Student: What surface of the target does this minibinder cover?

Tutor: A mostly helical, largely hydrophobic face with polar residues along its edges, on an HTH marR-type domain-containing protein from Actinomycetes. All structures and binding outcomes here are computed, not measured.

Student: The target sequence is: MTKRADDALATSWHELMARYNRLVCRLDRELQAEHGLTSSEFEVLQQLRGSDESLSMSRLGEHAHLTQSALSRLVSKLEAAGLVSRAMCADDRRSVRVCITPAGTERFDAARPTQRAILRDESSECATAAEGLLLPRP

The 66-residue starting binder is: PSRVEELYKAFYDFLSEKVKNNPELKRILDNAYEAMLRALEKYGGRPIYAIWTWGRYSKPIYDFLQ

The two are predicted to dock like this:
């Protein structure tokens, strides 16, 4: 690996992280303003909405890429808002499970077009620049 | 492997060297790479989902190395 190749990877990673931070900022701002959800809360609802069944806290953390402590705090907030439930899930002798409530489904379905529009807008700009960043010359 | 897969393998290899002496960060990196592979399989390597997944999962390593 040449020194120039390593420098290009470091630059690409920095630029990717800058774009990621701007994307998260925009998602948090617009989803909170329009739907009362942070991007992390939206992601948790998305994982639960995409499953016809409850998910264990362990599995939900893997899919949402959250530590169990951060996930527990986020799930507690969502539960206090009536969007998810630990207690309403079907019996299971495994770990604690979380399911989406009807109110959570409604909130996610309302928020999804907003989130997809943001991603589409950012994807248009990312597709042009990201091909250069994501597929560097060897 | 796709061009996107090659890029993220290059990131993985690059970062593995940077964090080789930190088992906790190595575990975070391994998890990030596995999550990236799942996202590539699910979304076909679309750039925005790659940025979202890699950015989210690699951020603790990025913050540590700053």
């Amino acid at each position: 690996m040449t020194k120039r190749a390593d420098d290009a990877l470091a630059t690409s990673w920095h630029e990717l992280m800058a774009r990621y931070n701007r994307l998260v900022c925009r998602l948090d701002r617009e989803l909170q303003a329009e739907h009362g959800l942070t991007s992390s809360e939206f992601e948790v609802l998305q994982q639960l909405r995409g499953s016809d069944e409850s998910l264990s806290m362990s599995r939900l953390g893997e899919h949402a890429h959250l530590t169990q402590s951060a996930l527990s705090r986020l799930v507690s907030k969502l539960e206090a808002a009536g969007l998810v439930s630990r207690a309403m899930c079907a019996d299971d002798r495994r770990s604690v499970r979380v399911c989406i409530t009807p109110a959570g489904t409604e909130r996610f379905d309302a928020a999804r077009p907003t989130q997809r529009a943001i991603l589409r807008d950012e994807s248009s700009e990312c597709a042009t620049a990201a091909e250069g960043l994501l597929l560097p010359r060897p | 492997p796709s061009r996107v897969e090659e890029l993220y393998k290059a990131f993985y290899d690059f970062l593995s060297e940077k964090v080789k002496n930190n088992p906790e960060l190595k575990r975070i990196l391994d998890n990030a790479y596995e999550a990236m592979l799942r996202a590539l399989e699910k979304y076909g390597g679309r750039p925005i989902y790659a940025i979202w997944t890699w950015g989210r999962y690699s951020k603790p390593i990025y913050d540590f190395l700053q």

What does the replacement Trp52Tyr, in the binder's third helix, do?

Tutor: It is predicted to strengthen binding and becomes the running best. Tyrosine keeps tryptophan's packing against target Tyr20, Leu23 and Leu27 and adds a hydrogen bond to target Glu43, although binder Ser58 loses its bond to target Trp13. A ring tipped with a hydroxyl seems to suit this hydrophobic patch bordered by an acid.

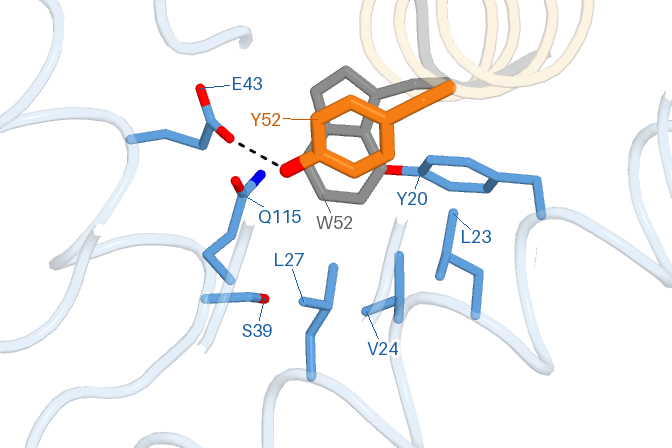
Trp52Tyr, with the old side chain gray, the new one orange, and target residues including Tyr20, Leu23 and Glu43 blue. Here and below, any dashes link polar atoms that lie close in one sampled model; the text goes by what most predictions agree on, which may be fewer bonds.

Student: What about Tyr52Asn at the same position?

Tutor: That is inferior by the score, so tyrosine stays. Asparagine reaches only target Leu23, giving up Tyr20, Leu27 and the bond to Glu43. It is polar, but probably too short to span the patch.

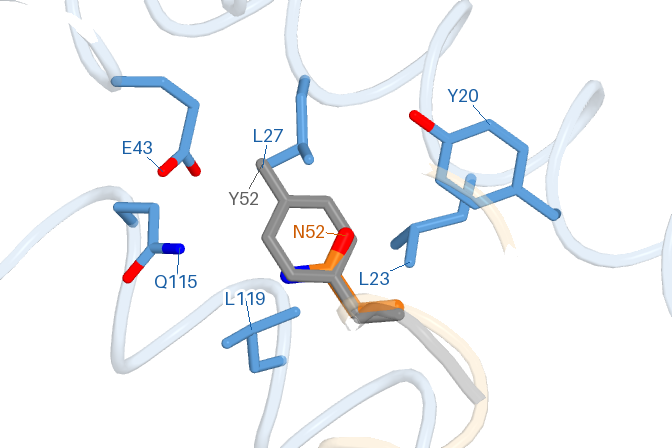
Tyr52Asn beside target Tyr20, Leu23, Leu27 and Glu43.

Student: And Val4Phe, in the first helix?

Tutor: Predicted binding is about the same, and valine is kept. Valine only grazes target Leu134, and the larger phenylalanine finds no lasting contact.

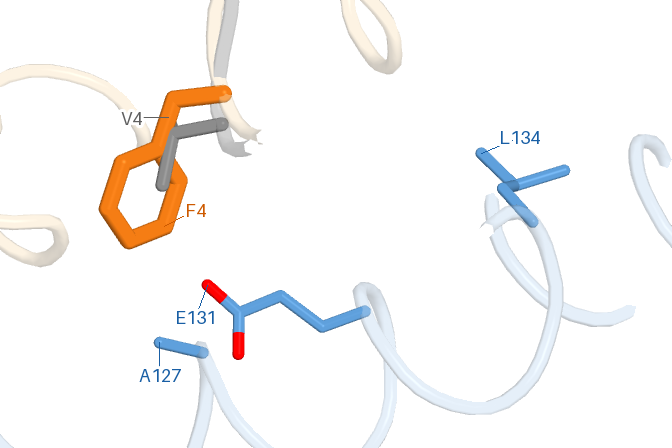
Val4Phe with target Ala127, Glu131 and Leu134.

Student: How does Tyr62Asn, late in the third helix, fare?

Tutor: It is predicted to weaken binding and is dropped. Tyrosine lies against target Trp13, His14 and Met17 and hydrogen-bonds to His14. Asparagine still meets Trp13 and Met17, even bonding to Trp13, but loses His14. The new bond apparently cannot make up for the ring and its reach.

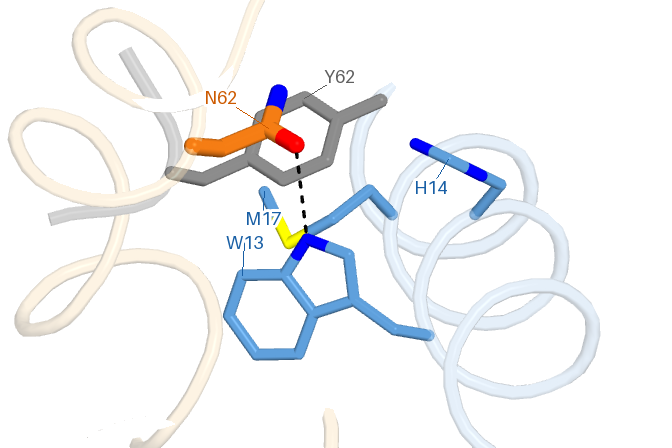
Tyr62Asn beside target Trp13, His14 and Met17.

Student: What happens with Leu7Ile, in the first helix?

Tutor: It is level with the running best by the score, so leucine remains. Leucine touches target Leu133 and Leu134, isoleucine only Leu134. This loop contact seems to tolerate either hydrophobic shape.

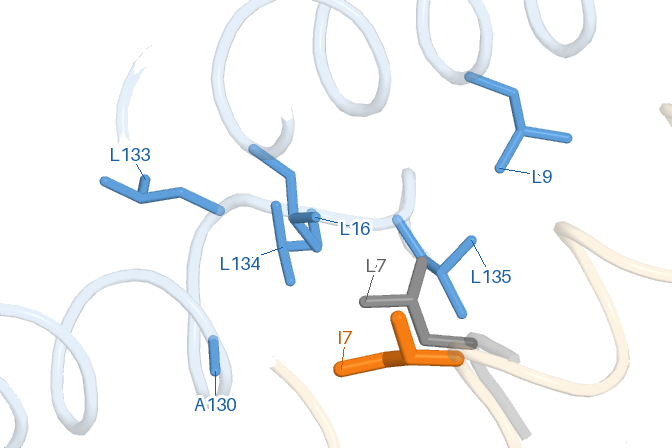
Leu7Ile with target Leu133, Leu134 and their neighbours.

Student: And Tyr49Trp, in the third helix?

Tutor: Expected binding hardly moves, and tyrosine stays. Tryptophan keeps the contact with target Leu119 and adds Arg116, so touching more of the target need not bring a benefit.

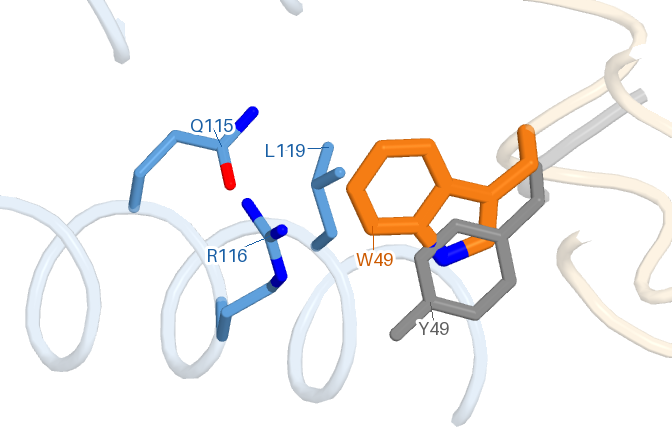
Tyr49Trp near target Gln115, Arg116 and Leu119.

Student: What comes of Ile61Tyr, further along that helix?

Tutor: It is far inferior by the score and is discarded. Isoleucine only brushes target Trp13, yet with tyrosine the binder cannot be placed reliably on the target. The bigger ring may not fit, but that light contact does not establish a cause.

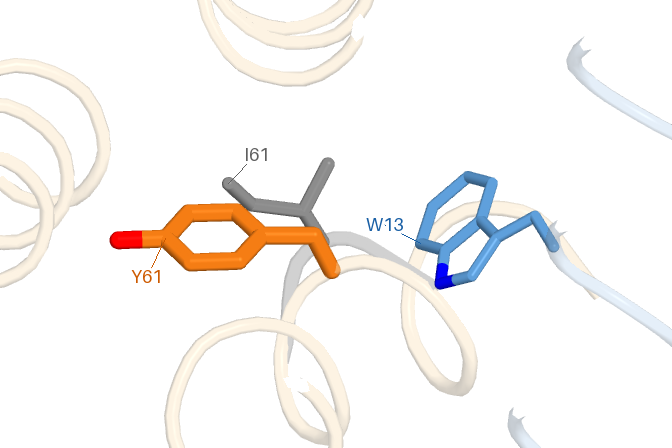
Ile61Tyr beside target Trp13.

Student: How about Phe11Tyr, in the first helix?

Tutor: Predicted binding is essentially unchanged, so phenylalanine is retained. Both rings sit against target Leu9, Ser12, Trp13 and Leu16. Tyrosine adds hydrogen bonds to Ser12 and to the backbone of Ser12 and Trp13, which may only repay the cost of taking its hydroxyl out of water.

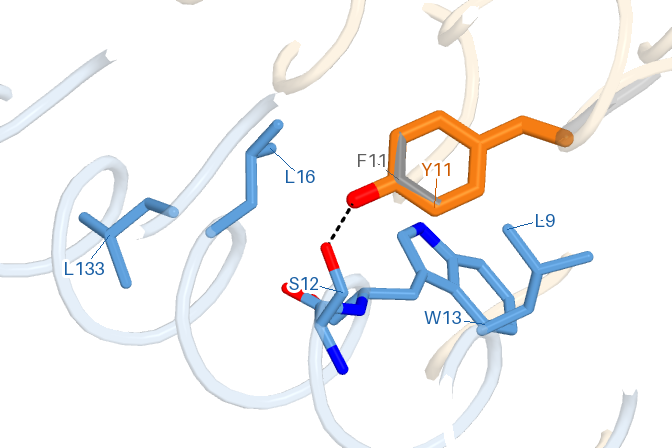
Phe11Tyr among target Leu9, Ser12, Trp13 and Leu16.

Student: What does the round with Tyr43Ile, in the second helix, show?

Tutor: The replacement is predicted to weaken binding and is not kept. Tyrosine lightly touches target Arg116, while isoleucine makes no consistent contact. So small a loss does not fully explain the result.

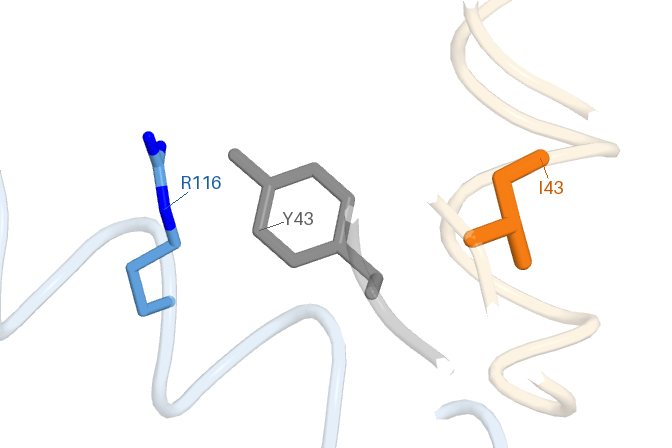
Tyr43Ile near target Arg116.

Student: And Gln66Asp, at the binder's C-terminus?

Tutor: The two are about even by the score, and glutamine stays. Its faint contact with target His14 disappears with aspartate, which suggests that it contributes little.

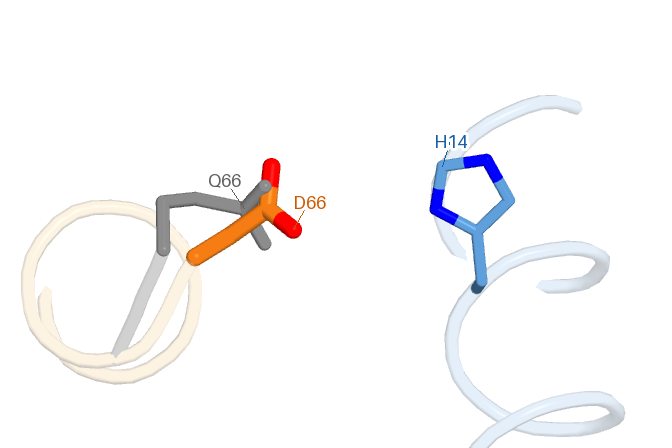
Gln66Asp near target His14.

Student: What about Gly55Tyr, in the middle of the third helix?

Tutor: By the score it is inferior, so glycine remains. Glycine just skims target Met17 and Tyr20. Tyrosine presses against those two plus Asn21 and Val24, and hydrogen-bonds to Asn21. However, binder Tyr52 loses its bond to target Glu43, and binder Ile48 loses target Glu122. The added bulk may shift the helix, trading existing contacts for less useful ones.

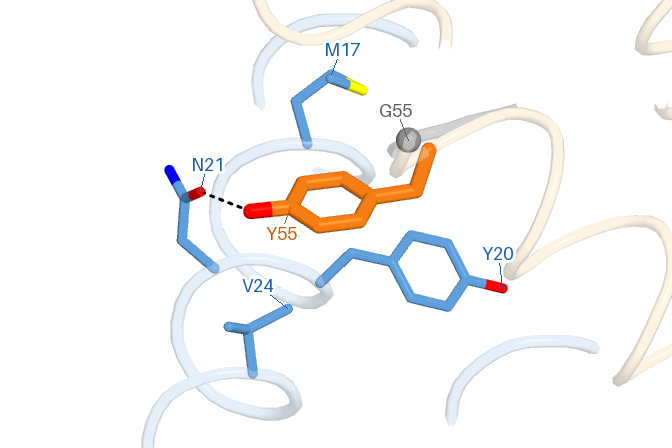
Gly55Tyr with target Met17, Tyr20, Asn21 and Val24.

Student: How does Ala10Phe, in the first helix, turn out?

Tutor: It is predicted to weaken binding greatly and is set aside. Alanine rests against target Leu9, whereas the phenylalanine variant has no dependable bound arrangement. There is probably room for a methyl group here but not a ring.

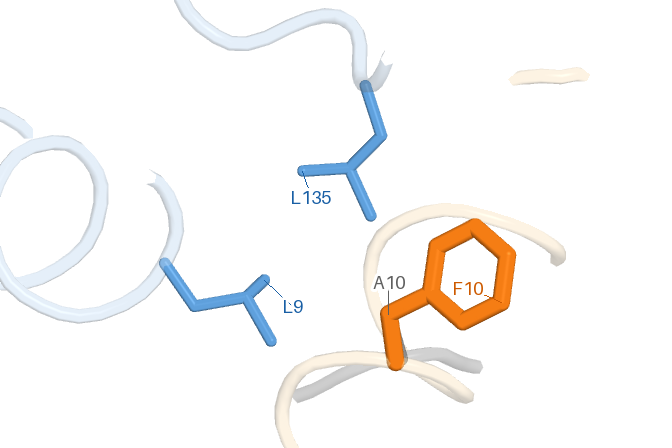
Ala10Phe beside target Leu9 and Leu135.

Student: Back in the third helix, what does Tyr62Ile do?

Tutor: That variant is far inferior by the score, and tyrosine again stays. The modelled complex becomes uncertain, leaving no new contacts to trust. Isoleucine has neither a flat ring to lay against target Trp13 and Met17 nor a hydroxyl for His14, so hydrophobicity alone seems insufficient.

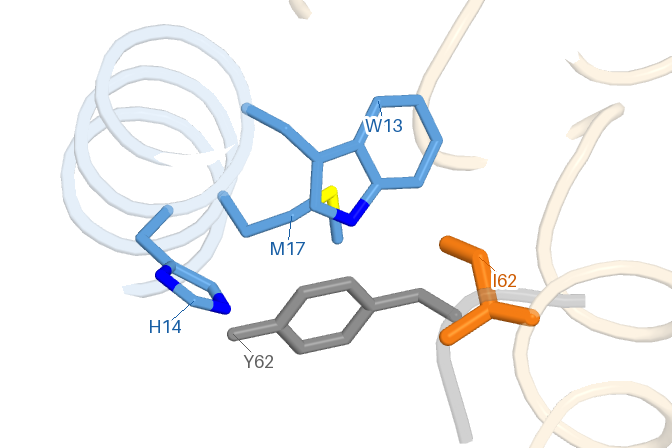
Tyr62Ile with target Trp13, His14 and Met17.

Student: And Arg3Phe, near the start of the first helix?

Tutor: Binding is predicted to weaken sharply, so arginine is kept. It has no persistent target contact, yet the phenylalanine variant finds no convincing placement. The contacts do not explain this.

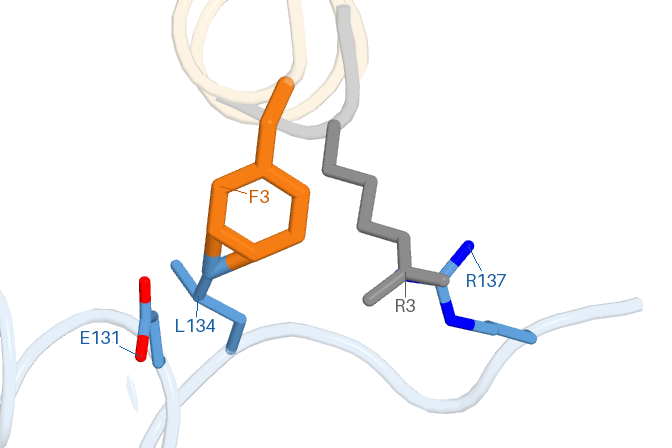
Arg3Phe near target Glu131, Leu134 and Arg137.

Student: What about Pro47Gln, at the start of the third helix?

Tutor: It is superior by the score and joins Tyr52 in the running best. Proline makes no regular contact with the target, while glutamine lightly reaches target Cys126, Glu131 and Leu134. Those touches may help, as may freeing the backbone from proline's ring, but the cause is uncertain.

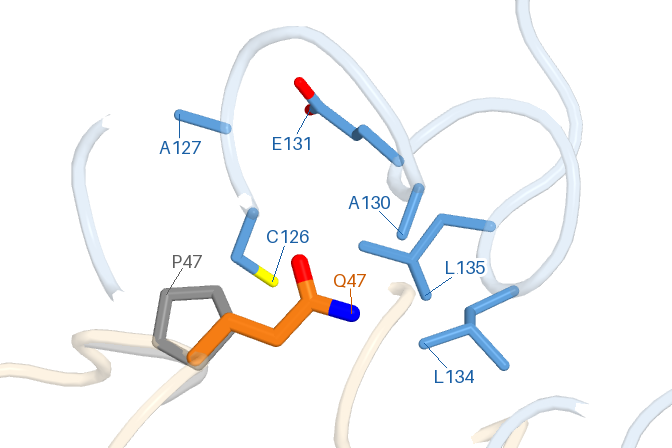
Pro47Gln with target Cys126, Glu131 and Leu134.

Student: With Gln47 in place, how does Tyr52Trp compare?

Tutor: Restoring tryptophan is predicted to weaken binding, so Tyr52 carries on. Tryptophan covers target Tyr20, Leu23 and Leu27 and adds Val24, but loses Glu43. This supports the inference that the hydrogen bond is worth more here than extra hydrophobic surface.

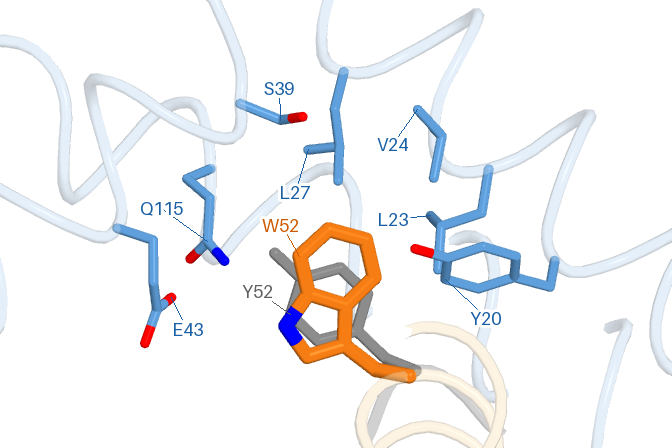
Tyr52Trp among target Tyr20, Leu23, Val24, Leu27 and Glu43.

Student: And next door, Ile51Met?

Tutor: This replacement is predicted to strengthen binding and enters the running best. Methionine keeps isoleucine's contacts with target Leu16 and Tyr20 and extends to Arg19, while binder Tyr49 picks up target Arg116. A longer, flexible, unbranched side chain probably follows this surface more closely.

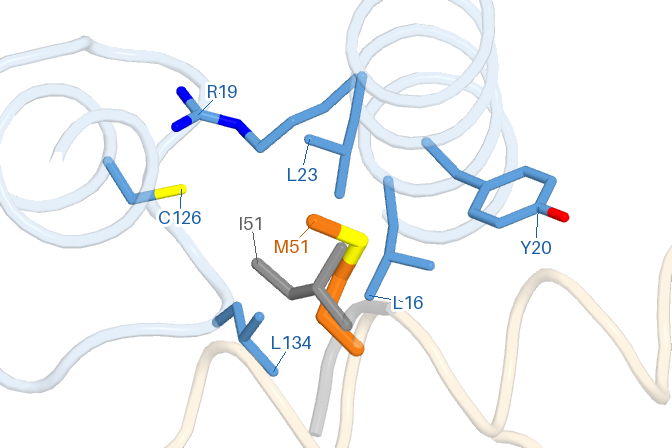
Ile51Met beside target Leu16, Arg19 and Tyr20.

Student: What does Leu65Met, at the end of that helix, do?

Tutor: It makes no real difference by the score, and leucine stays. Either side chain leans on target Trp13, and methionine finds no additional partner.

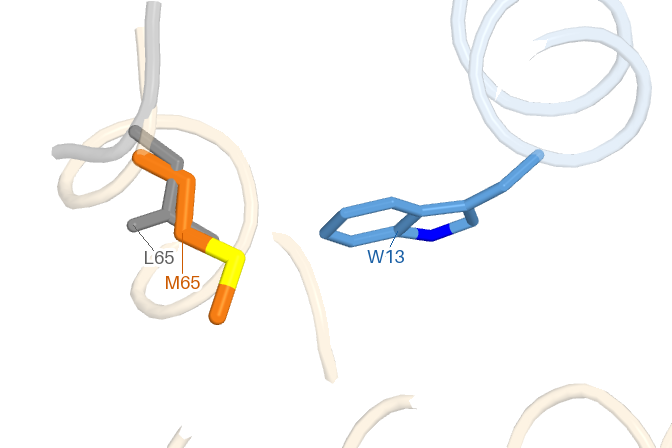
Leu65Met beside target Trp13.

Student: How about Leu15Lys, in the first helix?

Tutor: It is far inferior by the score and is not adopted. Lysine touches target Trp13 just as leucine does, and binder Trp54 gains a contact with it too, so no lost contact explains the drop. A plausible cause is the cost of burying a charge in hydrophobic surroundings.

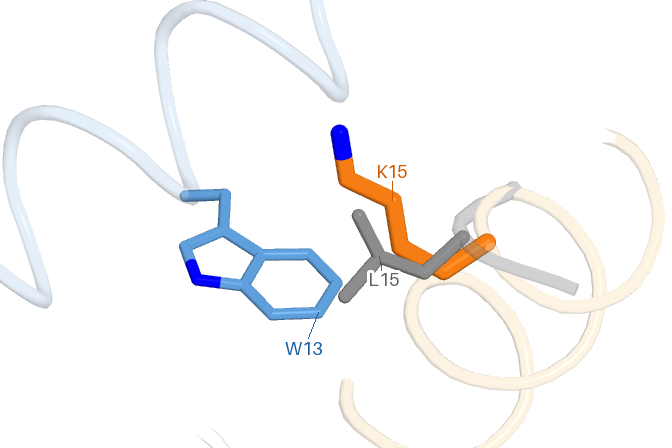
Leu15Lys next to target Trp13.

Student: Which design ranks highest overall?

Tutor: The one carrying Pro47Gln/Ile51Met/Trp52Tyr. It is far superior to the start by the score, and its interface is predicted with confidence. Its sequence is: PSRVEELYKAFYDFLSEKVKNNPELKRILDNAYEAMLRALEKYGGRQIYAMYTWGRYSKPIYDFLQ

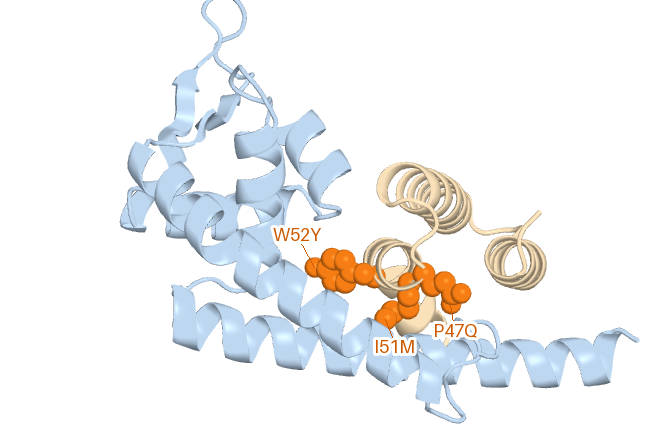
The whole final complex, with the target pale blue, the binder pale orange and the side chains of Pro47Gln/Ile51Met/Trp52Tyr as orange spheres.

Student: So what does this target want from a binder?

Tutor: The predictions favor hydrophobic cover along the target helix from Leu9 to Leu27, with hydrogen bonds at its margins. On the binder's first helix, that means a small Ala10 and an aromatic Phe14 against target Leu9, and an aromatic ring at position 11 and an uncharged Leu15 against target Trp13.

On the third helix, they favor Tyr52 bonding to target Glu43, Tyr62 bonding to target His14, a flexible Met51 across target Leu16, Arg19 and Tyr20, and glutamine over proline at position 47. In the final model, binder Ile48 and Tyr49 also cover target Leu119, and binder Arg56 forms a salt bridge with target Glu43, though no round tests that bridge. Binder positions 7, 11, 49 and 65 accept similar side chains with little change.

The predictions disfavor large rings at binder positions 10, 55 and 61, lysine at 15, and giving up either hydrogen-bonding tyrosine. They also favor keeping binder Arg3 and Tyr43, even though neither makes much contact with the target.